# Side-chain substitutions in a minibinder for a Frondihabitans phosphatase

The starting design is a helical, 77-residue minibinder set against a protein-tyrosine-phosphatase from an unclassified Frondihabitans.

Target: MQAPFQLLFVCTGNICRSPYAELLLRERLGSPPFVAVASLGTSAAEGAPIPEPMVALATARGLTPGHHRGTQATAGALLGADLIIALDRHNRGRVVSMAPRTNRYTVTLREFGRLAQAVTDDDVRDLDVRSGNDQAERLRGVTRTVLALRGSVPPPPTPEFDDVVDPFGLSDAVYRQAVAEIEPAVETLASLLRRAVAAP

Starting design: DLEQVVYYLDYYVGSSGNPKIEEVIEELKESLGNEEKGIEILEDFIKFIEDYLKDDPDDPSYKRALEIAQEYINKVK

A model of the two together, with the target as the first chain:
């Protein structure tokens, strides 16, 4: 209603993976007033800009890297979120260790993408009844639907499937791999959020 | 089998922010190859999960973990 839907991407340094995911999602959503997207680090490179290899990849994809600066996650910031998307399972564990009450709404990016694919048209229609035209509440509702699907969608073949590789300090190929792992899940996330707020 | 069960439990609650649950998951992993010991640890796991769910009965990860553990115990007993 008055408070926007708060989505946080979290990686370790908050200079490569989570800022890229943030930029991409913002571009896909167009910055509507009922959504606040941000990113933080579990052990942030405080004040550092996005490294040049990631800037190049973002620019090549039509994204506009801004003046992003690595920012440390705090328990207060994490507790204020509606959805926390960690870039890997280690980051997820760190978030929950810092703020255990977030366990129910902290998920890895690639797991969220996998779960979101199981959301049905009926699930989206149910938002009409529960949330009406309140766009932020519809986003909260669809998020709860996705996360509840952990009870029925089977785990991936190996646990590493849910991790986005940390490219910091590594080759351009590892940066490209990280982007290739981020993009499909963020596209699925963006598509779902747009479906959730579409008029009945 | 018990090894597959331990993978699923680790997936659902292995990084839950509950030190007791995380410790029991590690004990389960260490017990692979000794099914009798693993079953004993799994029974303790069930008790810990049930205690957590008293405070948060709708947690989908803990609920699924409980179902998986109980189904295995019921099958082997």
């Amino acid at each position: 209603m008055q408070a926007p839907f708060q989505l946080l991407f979290v990686c370790t340094g908050n200079i490569c993976r989570s800022p890229y995911a943030e930029l991409l999602l913002r571009e896909r959503l167009g910055s509507p007033p009922f959504v606040a997207v941000a990113s933080l680090g579990t052990s942030a490179a405080e004040g550092a800009p996005i490294p040049e290899p990631m800037v190049a990849l973002a620019t090549a994809r039509g994204l506009t890297p801004g003046h992003h600066r690595g920012t440390q996650a705090t328990a207060g910031a994490l507790l204020g979120a509606d959805l926390i998307i960690a870039l890997d399972r280690h980051n997820r564990g760190r978030v929950v260790s810092m703020a255990p009450r977030t366990n129910r709404y902290t998920v890895t990016l690639r797991e969220f993408g996998r779960l979101a694919q199981a959301v049905t048209d009926d699930d989206v229609r149910d938002l009409d009844v529960r949330s009406g035209n309140d766009q932020a509440e519809r986003l909260r509702g669809v998020t709860r639907t996705v996360l509840a699907l952990r009870g029925s969608v089977p785990p991936p073949p190996t646990p590493e499937f849910d991790d986005v590789v940390d490219p910091f300090g590594l080759s351009d190929a590892v940066y490209r791999q990280a982007v290739a792992e981020i993009e499909p899940a963020v596209e699925t996330l963006a598509s779902l959020l747009r479906r959730a707020v579409a008029a009945p | 089998d018990l090894e597959q069960v331990v993978y699923y439990l680790d997936y659902y609650v292995g990084s839950s922010g509950n030190p007791k649950i995380e410790e029991v998951i590690e004990e389960l992993k260490e017990s692979l190859g000794n099914e009798e010991k693993g079953i004993e640890i799994l029974e303790d796991f069930i008790k810990f999960i049930e205690d957590y769910l008293k405070d948060d009965p709708d947690d989908p990860s803990y609920k699924r973990a409980l179902e998986i553990a109980q189904e295995y115990i019921n099958k082997v007993k």

From binder helix 1, Tyr7, Tyr8, Tyr11 and Tyr12 lie along the target's proline-rich stretch, Pro155 to Pro159. Tyr11 also hydrogen-bonds to target Glu111 and Arg114. Binder Asp56 forms a salt bridge with target Arg104, while helix 4 meets target Ala148, Arg150 and Gly151. All structures here are computer models, and the binding effects are predicted from them, not measured.

## p.Tyr7Leu, p.Tyr8Phe and p.Ser16Trp

This candidate is predicted to diminish binding sharply. The tyrosines lose the hydroxyls of rings that rest on target Pro155, with Tyr7 losing its ring too, and a small loop residue near target Val96 becomes bulky. No reliable pose emerges, so the cause is unclear.

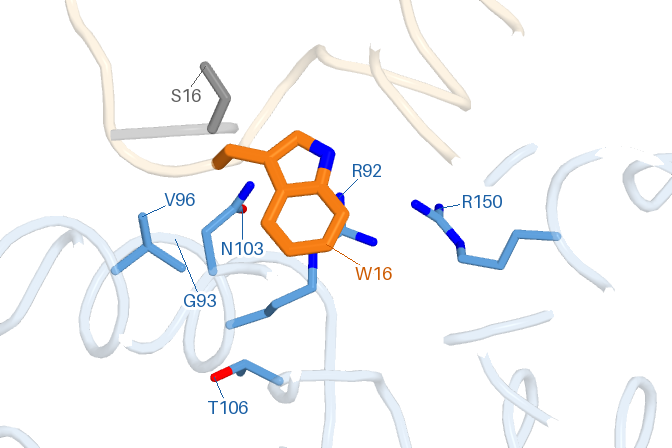
p.Ser16Trp near target Arg92, Val96 and Asn103, with the old side chain gray, the new one orange and target residues blue. Here and below, any dashes link polar atoms that lie close in one sampled model; the text counts only contacts that most of the models share.

## p.Tyr12Asp, p.Ser16Asn, p.Tyr62Thr and p.Arg64Gln

Predicted affinity falls steeply against the starting design, and the binder cannot be placed with confidence. Removing Tyr12's ring from target Arg150 and Pro155 may matter, as may shortening Arg64 beside target Gly151. Ser16 and Tyr62 have only glancing contacts to lose.

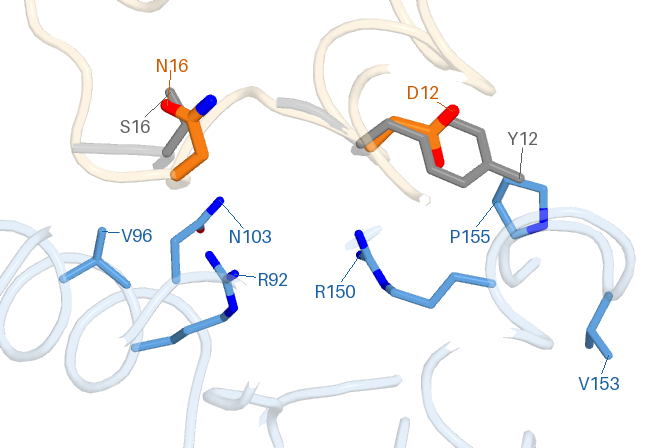
p.Tyr12Asp and p.Ser16Asn laid onto the earlier pose, with target Arg92, Val96, Arg150 and Pro155.

## p.Tyr7Phe, p.Tyr8Asp, p.Ser61Asn and p.Arg64Phe

These substitutions are expected to reduce affinity. Phe7 loses the hydrogen bond to the backbone of target Pro156, and Asp8 only grazes Pro155. Phe64 still meets target Gly151. New links from Asn61 to target Asn103 and from binder Asp10 to target Arg89 apparently do not compensate.

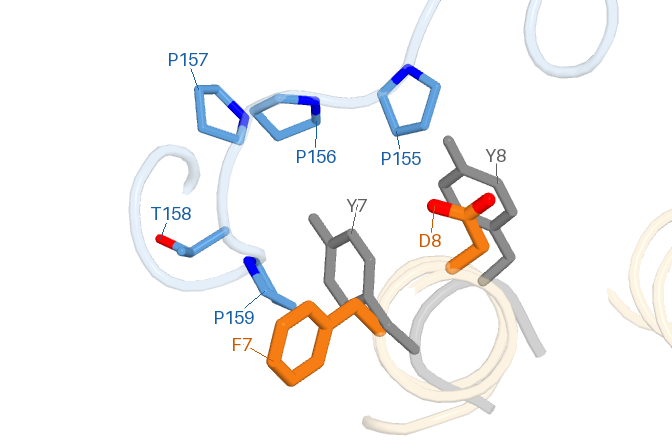
p.Tyr7Phe and p.Tyr8Asp beside target Pro155 to Pro159.

## p.Tyr7Gln

This substitution is predicted to improve binding, and it becomes the running best. Glutamine only brushes target Pro157 to Pro159, giving up tyrosine's packing and hydrogen bond. However, binder Asp10 gains a salt bridge to target Arg89 and contact with Pro159, while Tyr11, Tyr12 and Arg64 lose some contact around target Arg150 and Gly151. Removing the ring may let helix 1 settle more favorably.

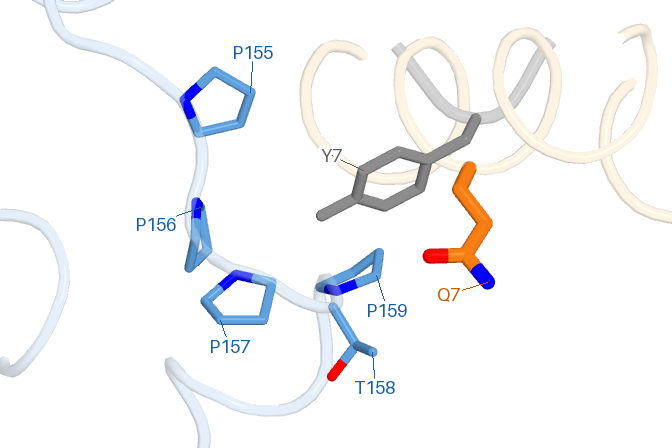
p.Tyr7Gln beside target Pro155 to Pro159.

## p.Gln7Met, p.Tyr8Glu, p.Gly38Ala and p.Tyr52Val

Predicted affinity rises, and all four substitutions enter the running best. Flexible, nonpolar Met7 settles against target Thr158, whereas Glu8 largely withdraws from Pro155 and Val52 gives up a hydrogen bond to target Asn103. Ala38, away from the target, might stabilize helix 3. None can be credited individually.

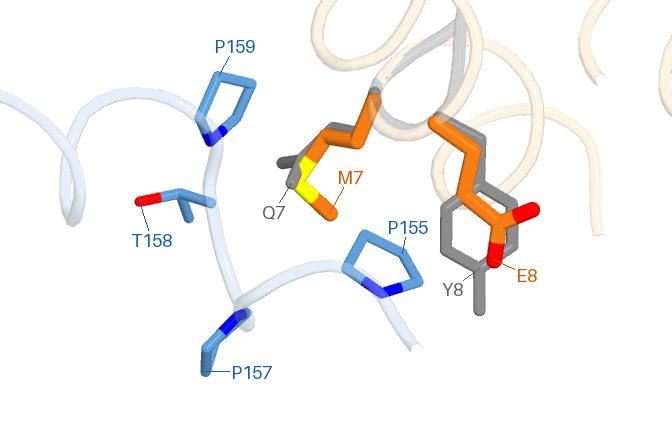
p.Gln7Met and p.Tyr8Glu with target Pro155, Pro157, Thr158 and Pro159.

## p.Glu40Lys

Predicted binding is essentially unchanged, so the running best stays. Neither side chain at this helix 3 position holds a contact with the target, which probably explains why reversing the charge matters little.

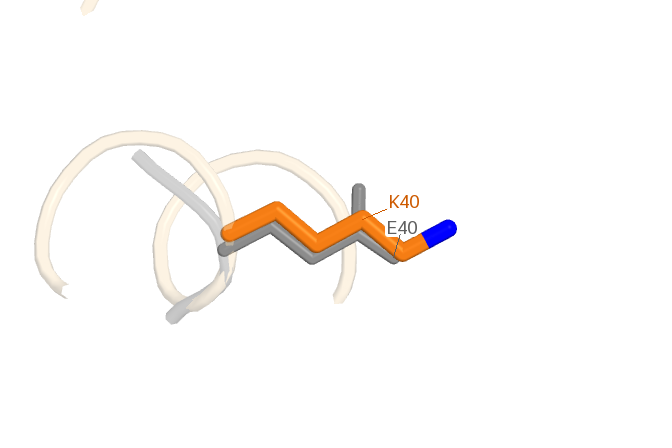
p.Glu40Lys, with no target residue close enough to draw.

## p.Asp10Ile, p.Tyr11Phe and p.Arg64Lys

This candidate is expected to be a much weaker binder, and it yields no dependable pose. Isoleucine cannot form Asp10's salt bridge with target Arg89, and phenylalanine lacks the hydroxyl that suits target Glu111 and Arg114. Those losses are plausible causes, though the Arg64 substitution could also contribute.

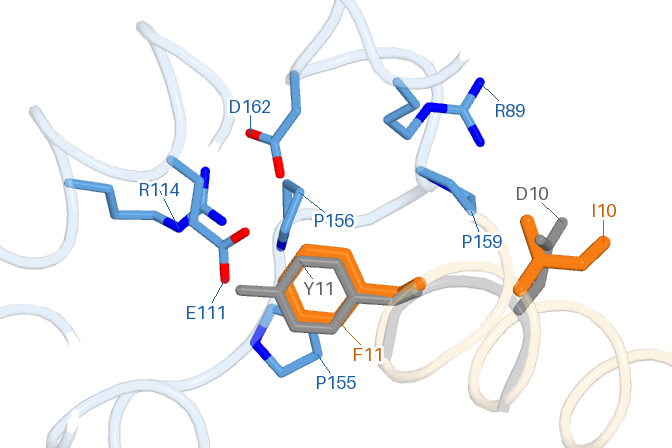
p.Tyr11Phe and p.Asp10Ile with target Arg89, Glu111, Arg114 and nearby prolines.

## p.Glu8Gln, p.Tyr12Arg, p.Ser15Ala and p.Ser61Ala

Predicted affinity holds about level, and the set is not kept. Arg12 and Ala15 retain their backbone hydrogen bonds to target Arg150 and Arg92, respectively, which may explain why their side chains can change. Gln8 rests on target Pro155, and Ala61 trades a hydrogen bond to Arg150 for nonpolar contact.

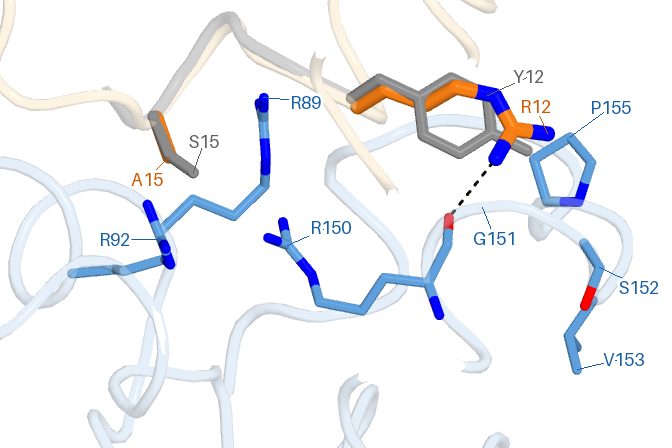
p.Tyr12Arg and p.Ser15Ala with target Arg89, Arg92, Arg150 and Pro155.

## p.Glu8Val, p.Asp10Val, p.Ser15Arg and p.Asp58Leu

Together these are predicted to impair binding severely. The binder adopts another pose, with Val8 at target Gly169, Arg15 at Ala44 and Leu58 near His90. Val10 cannot pair with target Arg89, and an arginine at position 15 would crowd Arg89 and Arg92 with like charge, so the original site probably becomes less welcoming.

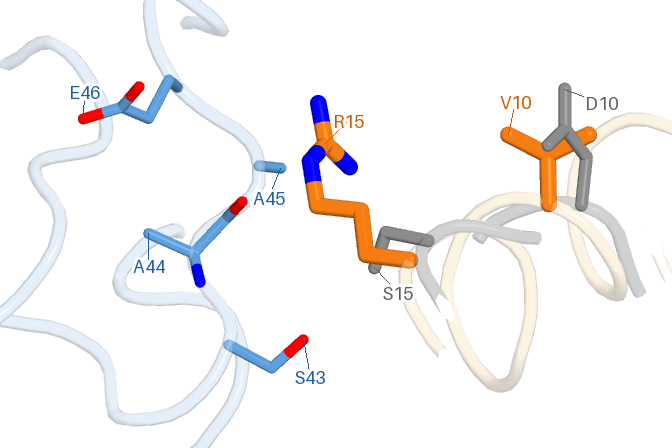
p.Ser15Arg and p.Asp10Val, with the old binder laid onto the new pose, near target Ser43 to Glu46.

## p.Ser61Ala, p.Ile73Val and p.Lys77Gln

This combination is predicted to boost binding and becomes the running best. Ala61 lies against target Arg150 instead of hydrogen-bonding to it, and neighboring Pro60 gains contact with target Ala148. Val73 and Gln77 stay off the interface. A snugger helix 4 is plausible, but Ala61 also appears in an earlier neutral set, so its own share is uncertain.

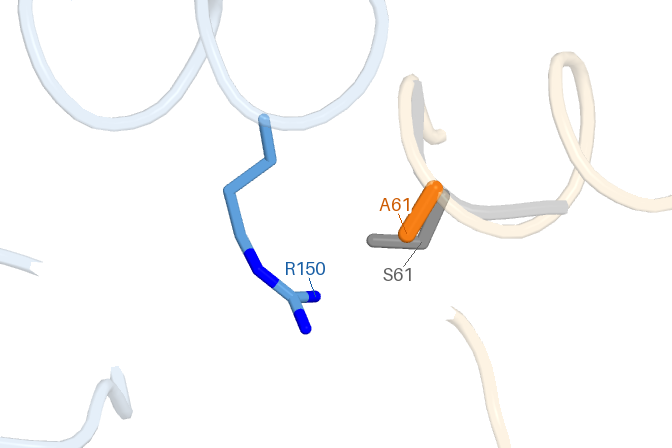
p.Ser61Ala beside target Arg150.

## p.Asp1Ser

Expected affinity hardly moves, and Asp1 is retained. The binder's first residue has no lasting target contact in either form.

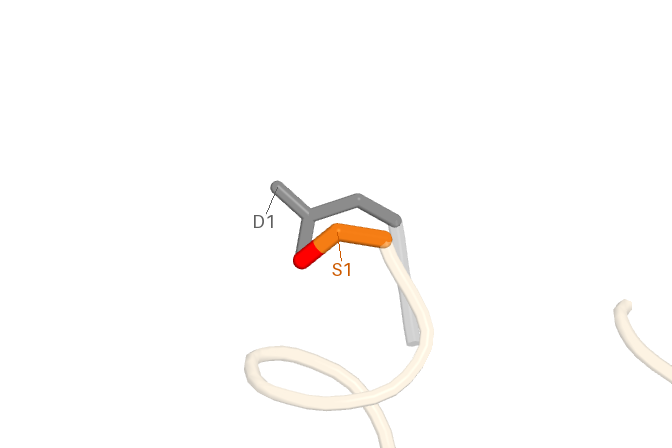
p.Asp1Ser, with no target residue within drawing range.

## p.Arg64Leu

On its own, this substitution is predicted to diminish binding greatly. Leucine still rests on target Gly151, while binder Met7 and Asp10 lose contact with target Pro159 and Tyr11 gains a hydrogen bond to target Asp162. The contacts do not explain so large a drop. Still, candidates with Gln, Phe or Lys here also fare worse, suggesting something specific to arginine.

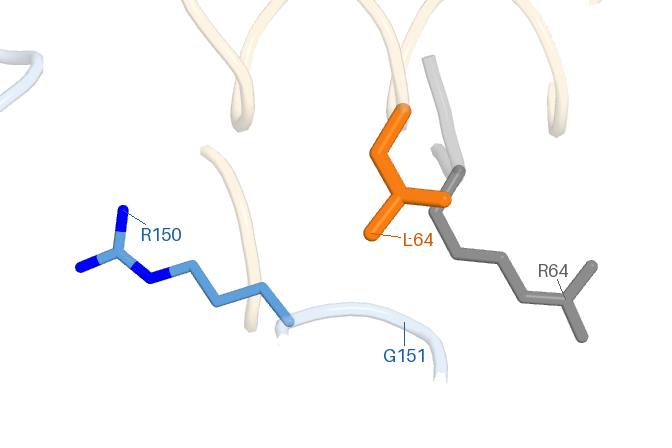
p.Arg64Leu beside target Arg150 and Gly151.

## p.Tyr11Arg, p.Tyr12Ser and p.Asp56Asn

Predicted affinity falls a long way. In a different pose, Arg11 pairs with target Glu181, abandoning tyrosine's place among Glu111, Arg114 and the prolines. Ser12 leaves target Arg150, and neutral Asn56 loses the salt bridge to target Arg104. Disturbing both ends of the interface probably dislodges the binder.

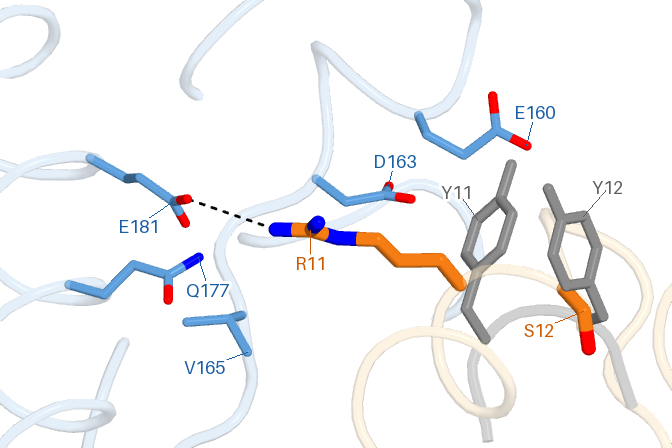
p.Tyr11Arg and p.Tyr12Ser, with the old binder laid onto the new pose, near target Glu160, Asp163 and Glu181.

## p.Asp10Tyr, p.Ser15Lys and p.Pro60Lys

These substitutions are expected to reduce affinity markedly, and the model finds no convincing placement. The acid facing target Arg89 disappears, and lysines replace compact residues beside target Arg92 and Ala148. Added positive charge likely suits this arginine-rich surface poorly.

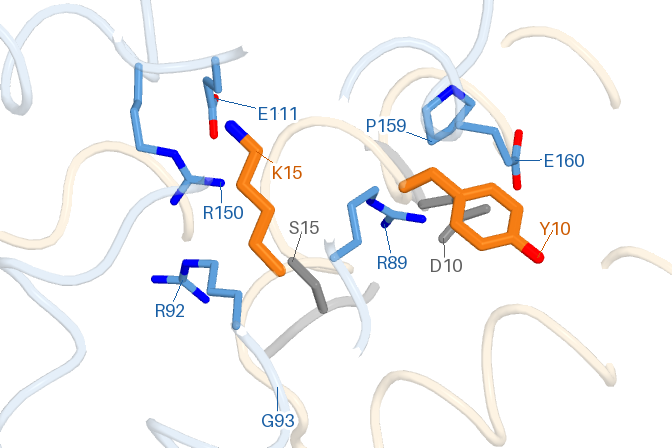
p.Ser15Lys and p.Asp10Tyr laid onto the earlier pose, with target Arg89, Arg92, Pro159 and Glu160.

## p.Met7Leu, p.Glu8Asn, p.Ser16Lys and p.Tyr62Arg

The result is expected to be a far weaker binder. The pose shifts, Leu7 loses hold of target Thr158 and Pro159, and Lys16 lands near the like charge of target Arg89, whose salt bridge to binder Asp10 breaks. Asn8 still just skims target Pro155, and Arg62 leans on target Asn103. Repulsion and lost packing may both contribute.

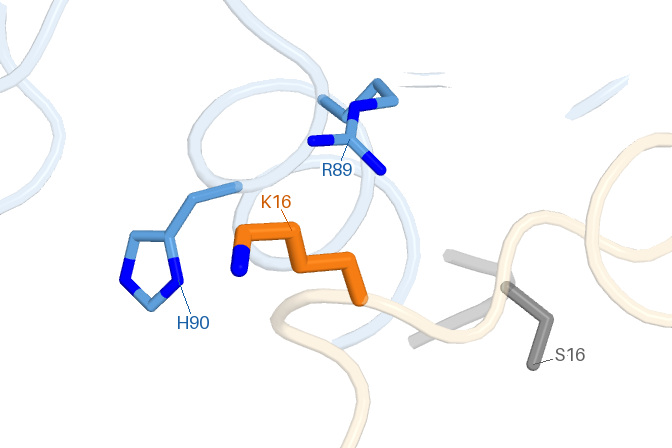
p.Ser16Lys, with the old binder laid onto the new pose, beside target Arg89 and His90.

## The final design and what the target wants

The best design overall carries p.Tyr7Met, p.Tyr8Glu, p.Gly38Ala, p.Tyr52Val, p.Ser61Ala, p.Ile73Val and p.Lys77Gln. Its interface is modelled with confidence, and it is predicted to bind far better than the starting design.

Final design: DLEQVVMELDYYVGSSGNPKIEEVIEELKESLGNEEKAIEILEDFIKFIEDVLKDDPDDPAYKRALEIAQEYVNKVQ

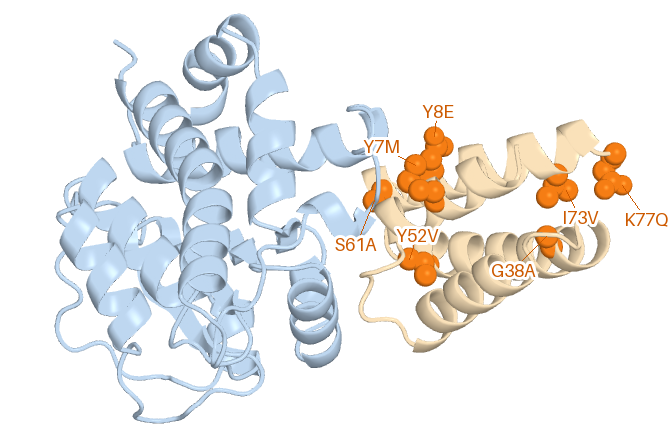
The whole final complex, with the target pale blue, the binder pale orange and side chains that differ from the start as orange spheres.

The predictions favor a binder whose acids, Asp10 and Asp56, meet target Arg89 and Arg104, and whose Tyr11 offers a ring to the target's prolines and a hydroxyl to Glu111 and Arg114. These residues change only in groups, so their individual importance is inferred. Binder position 7 does best with flexible Met or Gln, and position 12 should keep its backbone bond to target Arg150, as Tyr and Arg do.

They also favor small residues at binder positions 15 and 61, Pro60 against target Ala148, and Arg64, whose replacement alone is costly. Avoid removing the two acids or placing long, positive side chains at positions 15 and 16, near target Arg89 and Arg92. The changes tried at binder positions 1 and 40, off the interface, make little predicted difference.